Designing a nanobody against a YCII-related domain

The site on this YCII-related domain-containing protein from the Terrabacteria group poses a mixed chemical problem. A helix presents oily methionines and aromatic rings beside charged side chains, with a glycine-rich loop nearby. A binder has to cover the nonpolar surface without burying charges that have no partner.

Target sequence: MGNYVLVYHGGGAGSTPEDVDRTMKAWMAWFAELGDALVDGGNPTVRTKLVSPDGSVTDDPNGPTGYSVIQADSIDAAVELAKGCPGLADGTSVQVAETVRM

Starting nanobody: QVQLQESGGGLVQAGGSLRLSCAVSGITVDENVMYWYRQAPGKQRELVAIILNERAIMYADSAKGRFTISRDNTKNTVYLQMDNLKPEDTAVYYCNAERDSDDYWGQGTQVTVSS

Predicted starting complex, target first:
């Protein structure tokens, strides 16, 4: 059993009240299906900057659009859970990163 | 059978705070997804916040950073803490639950923010 960071990329289609309502309900339904596997539903992100080794800073338009944290027995199990993400239907990618306790 | 009753609305000056309550009977708040919506005159009703549990909460952009949804399972009640209120937040606020294709709504509570 370990923690996996889900990093979302892309998505964000539609901004009418009806689109927002449908999208938030779909994400909440997925979180409900995850149940105890959901460690942190996370947040959307809006601005991303990249700090490079030489200290330079750039905007990163391809940065994350949100994150969550889940727990699962393996990275393959975490990937199967991530396949339920409703953002996949709207062009969102879900990056699944295994954490290790330090 | 299922009843939702909002309270806590009122008149407040811009920058002020209000805490809305939604008392629920007939279903339990810890087994259902609970919602806050609002509707300003002449506008579509819009989603404000959703809570499944303390690990799964979502806010519409207009509410982020200013509003906090929470619940008290022992009182079967959902709350919306609204801080730094703006005149644009003036609306009737509704508590909502969705269960097996049924929608349950409260009567709403008026929030009026004066400039």
């Amino acid at each position: 059993m370990g923690n996996y960071v889900l990093v979302y990329h892309g998505g964000g289609a539609g901004s009418t009240p009806e689109d927002v309502d449908r999208t938030m309900k779909a994400w909440m339904a997925w979180f409900a299906e995850l149940g105890d596997a959901l460690v942190d539903g996370g947040n959307p992100t809006v601005r991303t900057k990249l700090v490079s080794p030489d200290g330079s800073v750039t905007d990163d338009p391809n940065g994350p659009t949100g994150y969550s944290v889940i727990q699962a027995d393996s990275i393959d199990a975490a990937v199967e859970l991530a396949k339920g993400c409703p953002g996949l239907a709207d062009g969102t990618s879900v990056q699944v990163a295994e954490t290790v306790r330090m | 059978q299922v009843q939702l009753q909002e309270s806590g609305g009122g008149l407040v000056q811009a920058g002020g705070s209000l805490r809305l309550s939604c008392a629920v009977s007939g279903i339990t708040v810890d087994e259902n997804v609970m919602y806050w919506y609002r509707q300003a005159p002449g506008k579509q009703r819009e989603l404000v916040a959703i809570i499944l549990n303390e690990r799964a909460i979502m806010y519409a952009d207009s509410a982020k950073g200013r509003f906090t949804i929470s619940r008290d399972n022992t009182k079967n009640t959902v709350y919306l803490q609204m801080d730094n209120l703006k005149p644009e937040d003036t609306a009737v606020y509704y508590c909502n639950a969705e269960r097996d294709s049924d929608d349950y709504w409260g009567q709403g509570t008026q929030v009026t923010v004066s400039s």

All structures and binding changes here come from computer prediction, and none is a laboratory measurement. Residues are numbered sequentially along each chain, without an antibody numbering scheme.

At the outset, the binder's CDR2 loop lies across target Met24, Trp27, Met28, Phe31 and Ala32, while binder Tyr37 hydrogen-bonds to target Asp21 and Lys25. Each variant is made from, and compared with, the parent sequence, meaning the best design so far.

1. What does p.Leu52Gly do in the binder's CDR2? Result: Predicted affinity falls. Leu52 rests against target Met28, Phe31 and Ala32, whereas the variant has no reliable docked position. Glycine removes the side chain and loosens the backbone, probably leaving this nonpolar patch uncovered. Leucine stays.

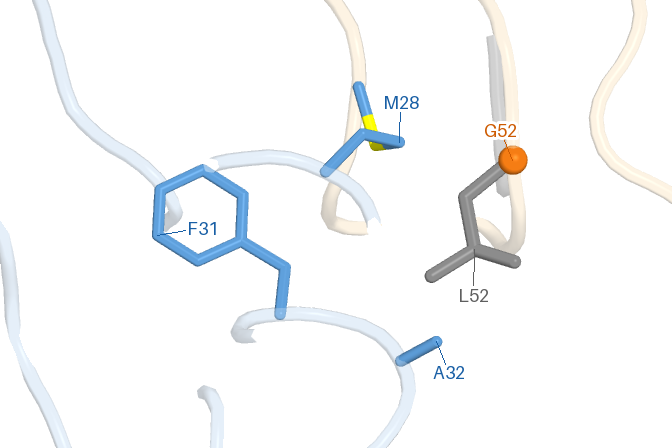
The p.Leu52Gly variant is overlaid on the earlier pose near target Met28, Phe31 and Ala32, with the old side chain gray, the new residue orange and the target blue. Dashes in these pictures mark polar contacts in a single prediction; a bond that most other predictions lack is treated as absent in the text.

2. How does p.Arg55Lys, which keeps a positive charge in CDR2, fare? Result: Predicted binding is improved. Arg55 hydrogen-bonds to the backbone of target Leu38. Lysine gives up that bond and lies against target Val39, while the backbone-to-backbone hydrogen bond with target Gly41 survives. Its slimmer, flexible chain may fit this loop more comfortably. Lys55 enters the parent sequence.

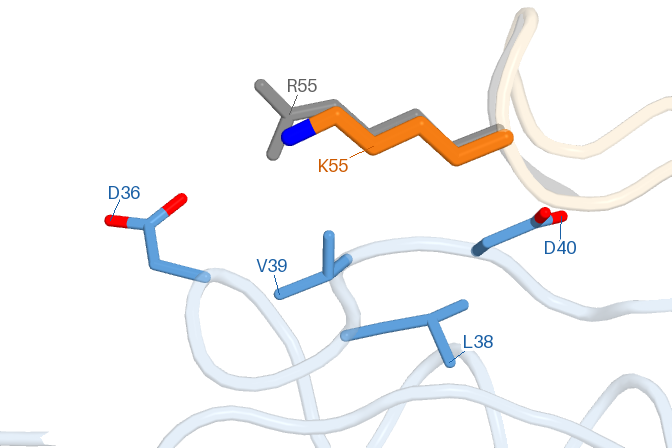
The p.Arg55Lys replacement is shown with target Asp36, Leu38, Val39 and Asp40.

3. What follows from p.Ala56Phe at the next CDR2 position? Result: The modelled interaction gets much weaker. Ala56 places its methyl group against target Phe31, and with phenylalanine the model cannot settle on a complex. Two aromatic rings can pair well, but there is probably too little room here. Alanine is retained.

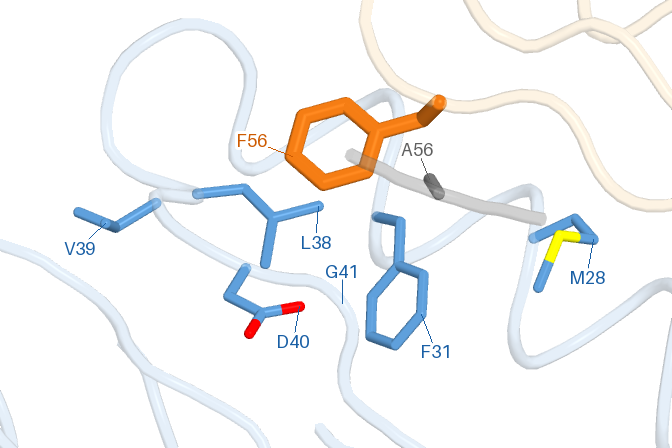
The p.Ala56Phe replacement appears beside target Met28, Phe31 and Leu38 to Gly41.

4. What happens when p.Leu52Gln and p.Met58Phe in CDR2 join p.Glu98Asp in CDR3? Result: Predicted affinity falls sharply, and the parent sequence stands. In the parent, Leu52 covers nonpolar surface, Met58 nestles against target Met24, Trp27 and Met28, and Glu98 forms a salt bridge with target Lys25. The variant yields no dependable pose. Added polarity, a rigid ring or a shorter acid could each hurt, and their effects cannot be separated.

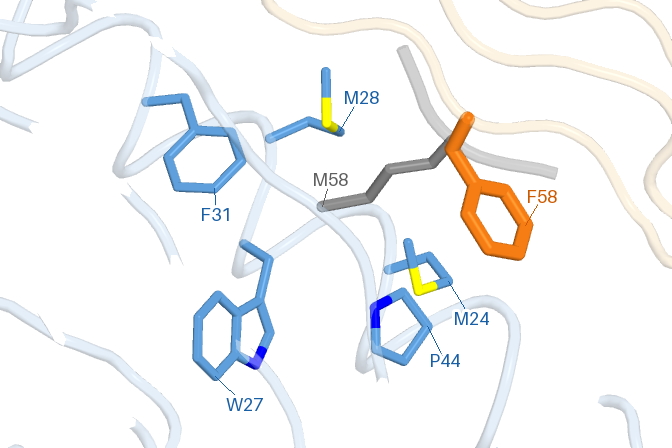
One replacement, p.Met58Phe, is shown with target Met24, Trp27, Met28, Phe31 and Pro44.

5. What do p.Leu52Ile, p.Ile57Glu and p.Tyr59Phe do together in CDR2? Result: The combination is predicted to weaken binding greatly and is dropped. Leu52 sits firmly on the target helix in the parent, while Ile57 and Tyr59 only graze target Met28 and Met24, respectively. No trustworthy arrangement emerges afterward. Altered branching at 52 or a charge near nonpolar surface might be responsible, but no single replacement can be blamed.

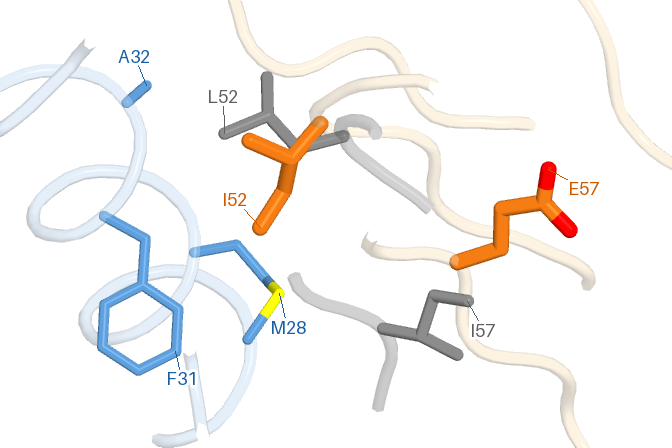
The p.Leu52Ile and p.Ile57Glu replacements are drawn with target Met28, Phe31 and Ala32.

6. How does p.Ala56Trp behave in CDR2? Result: This variant is predicted to bind far more weakly. Alanine's close fit against target Phe31 gives way to an uncertain pose. Tryptophan is larger still than phenylalanine, so both results suggest a tight space. Ala56 remains.

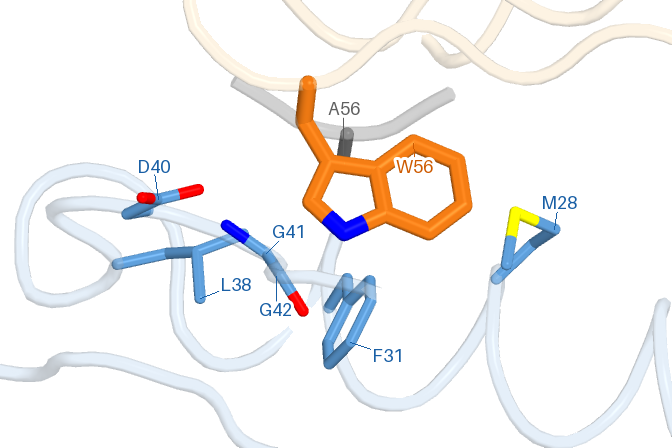
The p.Ala56Trp replacement is shown among target Met28, Phe31, Leu38 and Asp40 to Gly42.

7. What is the effect of p.Ile57Tyr in CDR2? Result: Predicted binding is essentially unchanged. Both side chains merely brush target Met28, which suggests a peripheral position with room for a ring. Elsewhere, binder Lys64 gains contact with target Pro44 and binder Val33 loses contact with target Met28. The replacement is not kept.

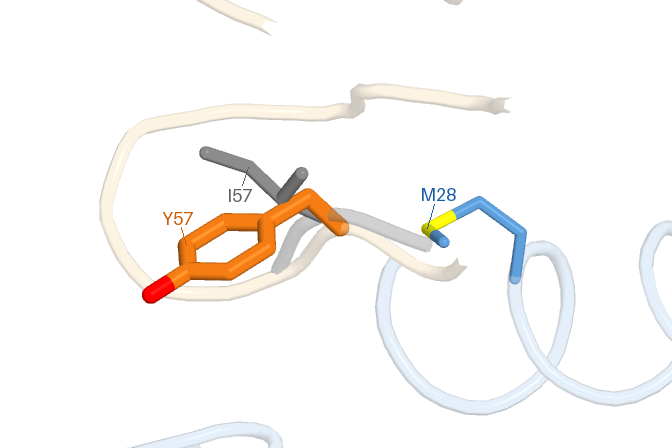
The p.Ile57Tyr replacement appears with target Met28.

8. What comes of p.Tyr59Trp at the end of CDR2? Result: The modelled interaction gets weaker. Tyr59 hardly reaches target Met24, and the tryptophan variant cannot be placed with confidence. So faint an original contact does not explain the loss, though the larger ring may disturb nearby binder residues. The parent sequence is unchanged.

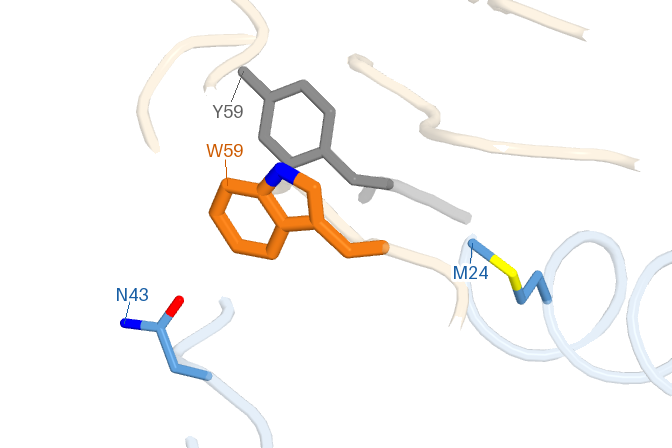
The p.Tyr59Trp replacement is drawn near target Met24 and Asn43.

9. And what of p.Tyr59Val at the same position? Result: Predicted affinity rises substantially. Valine, like tyrosine, only skims target Met24, so the differences lie elsewhere. Binder framework residues Gln44 and Glu46 now meet target Pro17, and binder Leu47 reaches target Lys25. Meanwhile, binder Val33 leaves target Met28 and binder Leu52 leaves target Phe31. A small, branched residue may let the nanobody settle differently along the helix, which would fit the opposite effect of tryptophan. Val59 is carried forward.

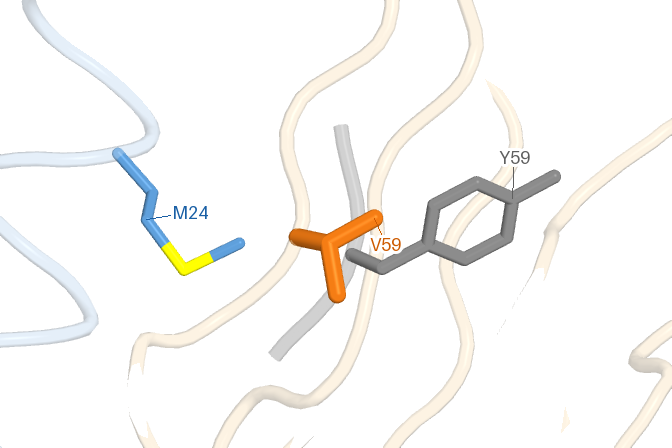
The p.Tyr59Val replacement is shown with target Met24.

10. What does p.Glu98Asp do alone in CDR3? Result: Predicted binding is reduced. In the current parent, Glu98 has only a glancing contact with target Lys25, and aspartate has the same, so the contacts do not account for the difference. The longer glutamate may bring its charge toward the lysine more easily. Glu98 stays.

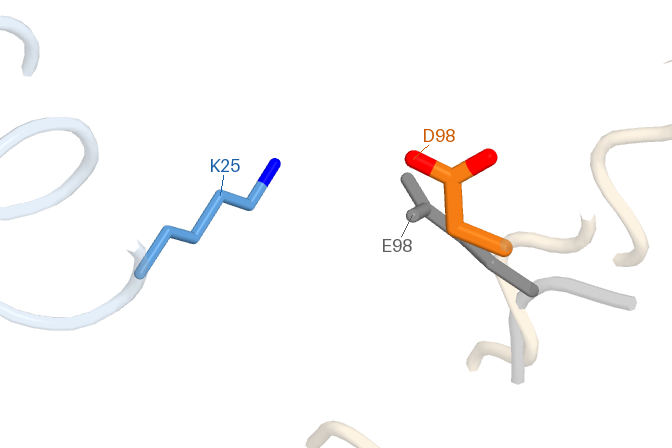
The p.Glu98Asp replacement appears beside target Lys25.

11. Does p.Asp103Glu, farther along CDR3, make a difference? Result: Predicted affinity holds about level. Neither acid has a stable contact with the target, so lengthening the side chain probably changes little at the interface. The parent sequence keeps Asp103.

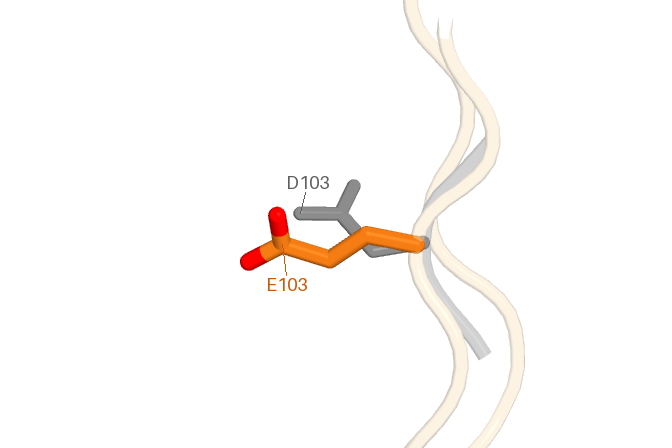
The p.Asp103Glu replacement is shown with no target residue close enough to draw.

12. How does p.Tyr35Gly in CDR1 combine with p.Ile50Asp and p.Ala56Val in CDR2? Result: Predicted binding is greatly reduced, and the set is discarded. In the parent, Tyr35 leans on target Lys25, Ile50 on target Met24, Lys25 and Met28, and Ala56 on target Met28 and Phe31. The variant has no convincing pose. It removes a ring, puts a charge against methionines and enlarges a closely fitted residue, any of which could contribute.

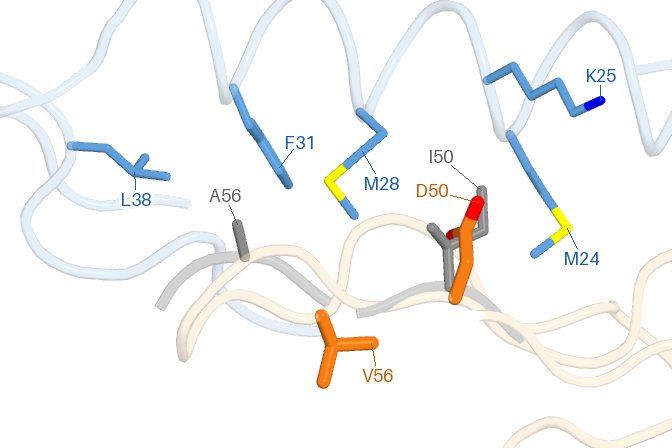
The variant's p.Ala56Val and p.Ile50Asp replacements are overlaid on the earlier pose near target Met24, Lys25, Met28, Phe31 and Leu38.

13. What happens with p.Ile50Val in CDR2? Result: The modelled interaction stays about as strong. Valine keeps isoleucine's contact with target Met28 but no longer reaches target Met24 or Lys25. Binder Leu47 also loses target Lys25, and binder Ala60 loses target Met24. A compact nonpolar group on Met28 appears to be enough. The parent sequence stands.

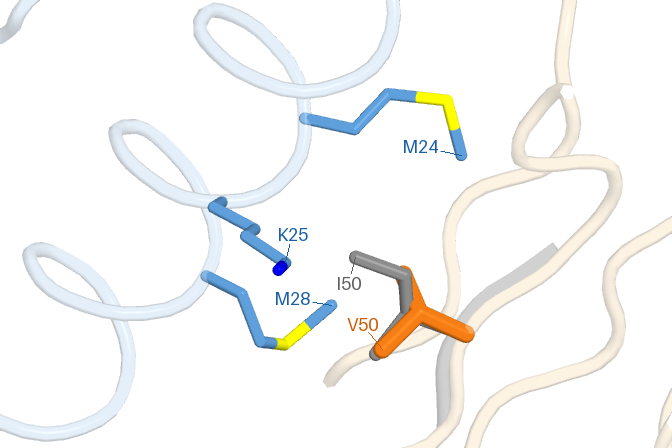
The p.Ile50Val replacement is drawn with target Met24, Lys25 and Met28.

14. What does removing a CDR3 charge through p.Asp100Asn do? Result: Predicted binding is much the same. Neither the acid nor the similarly sized amide engages the target consistently, so this charge seems to matter little. The replacement is not adopted.

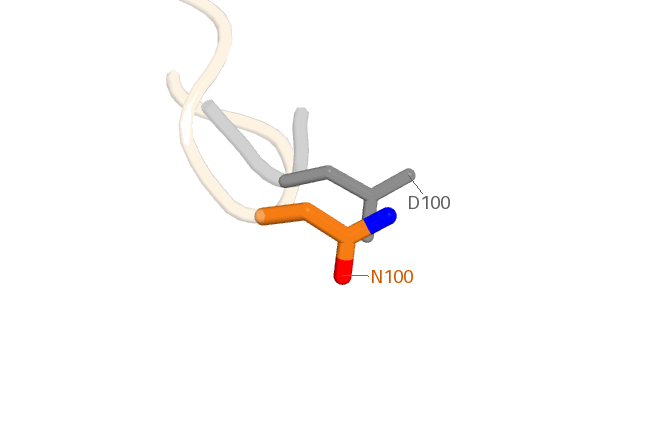
The p.Asp100Asn replacement is shown without target residues, as none lies near enough.

15. How does p.Ile50Tyr fare in CDR2? Result: The replacement is predicted to weaken binding severely. Ile50 fits against target Met24, Lys25 and Met28, but tyrosine leaves the docking unresolved. Since the smaller valine is tolerated, crowding by the ring and its polar hydroxyl is a likely cause. Isoleucine remains.

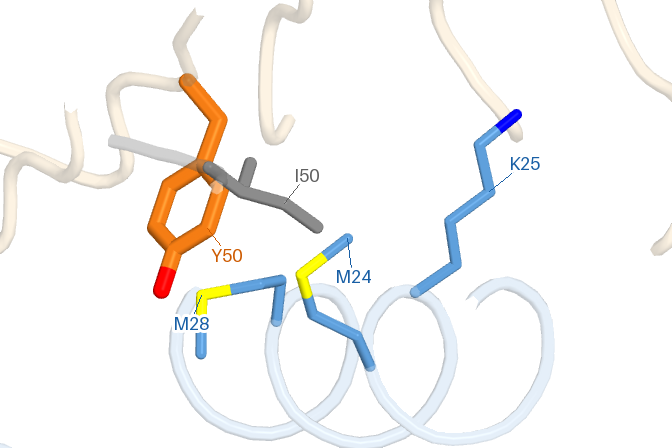
The p.Ile50Tyr replacement appears with target Met24, Lys25 and Met28.

16. What follows from p.Tyr35Trp in CDR1? Result: Predicted affinity falls steeply. Tyr35 lies against target Lys25, whose long side chain offers a good surface for a ring. With tryptophan, no credible complex is found. The broader ring may not fit there, so aromatic character alone seems insufficient. Tyr35 is retained.

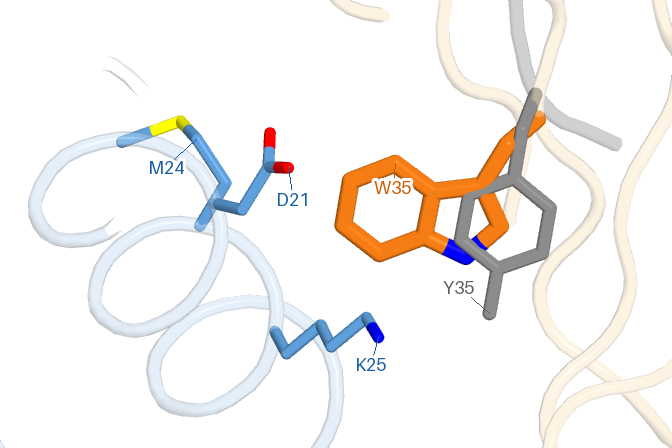
The p.Tyr35Trp replacement is shown with target Asp21, Met24 and Lys25.

17. What do p.Ile50Val and p.Ile57Met in CDR2 do alongside p.Asp103Glu in CDR3? Result: This variant is predicted to bind more tightly and becomes the parent sequence. Val50 again keeps only target Met28. Met57 grazes that residue, where Ile57 grazes both it and target Phe31, and position 103 still has no lasting contact. Binder Leu52 regains target Phe31, while binder Leu47, Ala56 and Ala60 lose target Lys25, Met28 and Met24, respectively. The replacements at 50 and 103 are neutral alone, but Met57 is never tested alone, so the gain belongs to the combination, perhaps through a small repacking of CDR2.

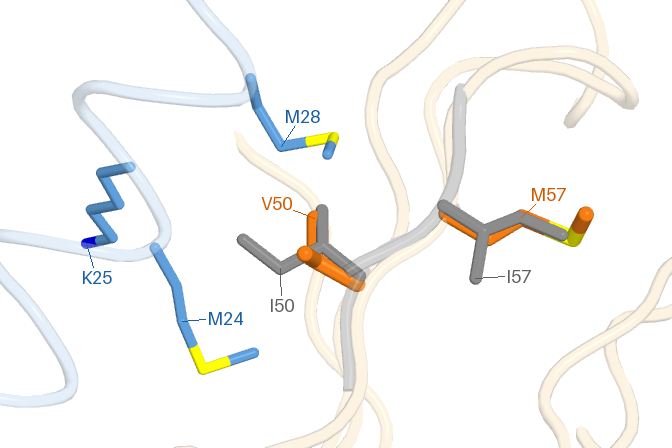
The p.Ile50Val and p.Ile57Met replacements are drawn with target Met24, Lys25 and Met28.

The best design overall carries p.Ile50Val, p.Arg55Lys, p.Ile57Met, p.Tyr59Val and p.Asp103Glu. It is predicted to bind far more tightly than the starting nanobody, and its interface is modelled with confidence.

Final sequence: QVQLQESGGGLVQAGGSLRLSCAVSGITVDENVMYWYRQAPGKQRELVAVILNEKAMMVADSAKGRFTISRDNTKNTVYLQMDNLKPEDTAVYYCNAERDSDEYWGQGTQVTVSS

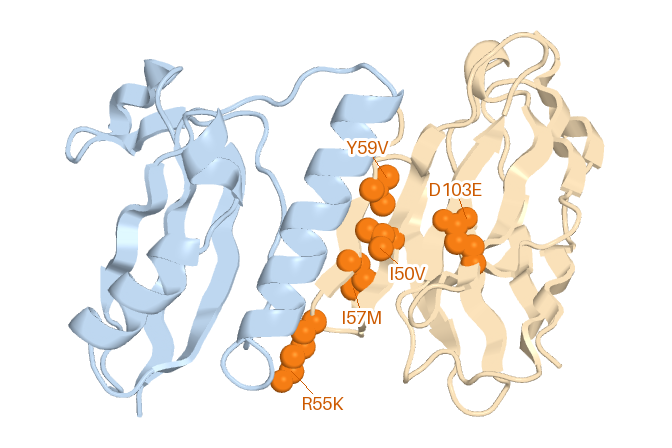
The whole final complex shows the target in pale blue, the binder in pale orange and side chains that differ from the start as orange spheres.

The predictions favor closely fitted nonpolar side chains over the target helix: binder Val50 on target Met28, Leu52 on Phe31 and Ala32, a small Ala56 on Phe31, and a flexible Met58 on Met24, Trp27 and Met28. At the target loop they favor binder Lys55, which rests on Leu38 and Val39 and keeps its backbone hydrogen bond to Gly41.

The target's charged residues have polar partners. Binder Tyr37 hydrogen-bonds to target Asp21 and Lys25, and that lysine also meets the ring of binder Tyr35 and forms a salt bridge with binder Glu98. The framework extends the interface, with binder Gln44 and Glu46 on target Pro17, Gln44 bonding to target Glu18, Leu47 on target Asp21 and Met24, and Lys64 on target Pro44. A small valine is favored at binder position 59 despite little direct contact, while positions 100 and 103 tolerate conservative changes.

The predictions argue against aromatic rings at binder positions 50 and 56, tryptophan at 35 or 59, glycine at 52, and shortening the acid at 98.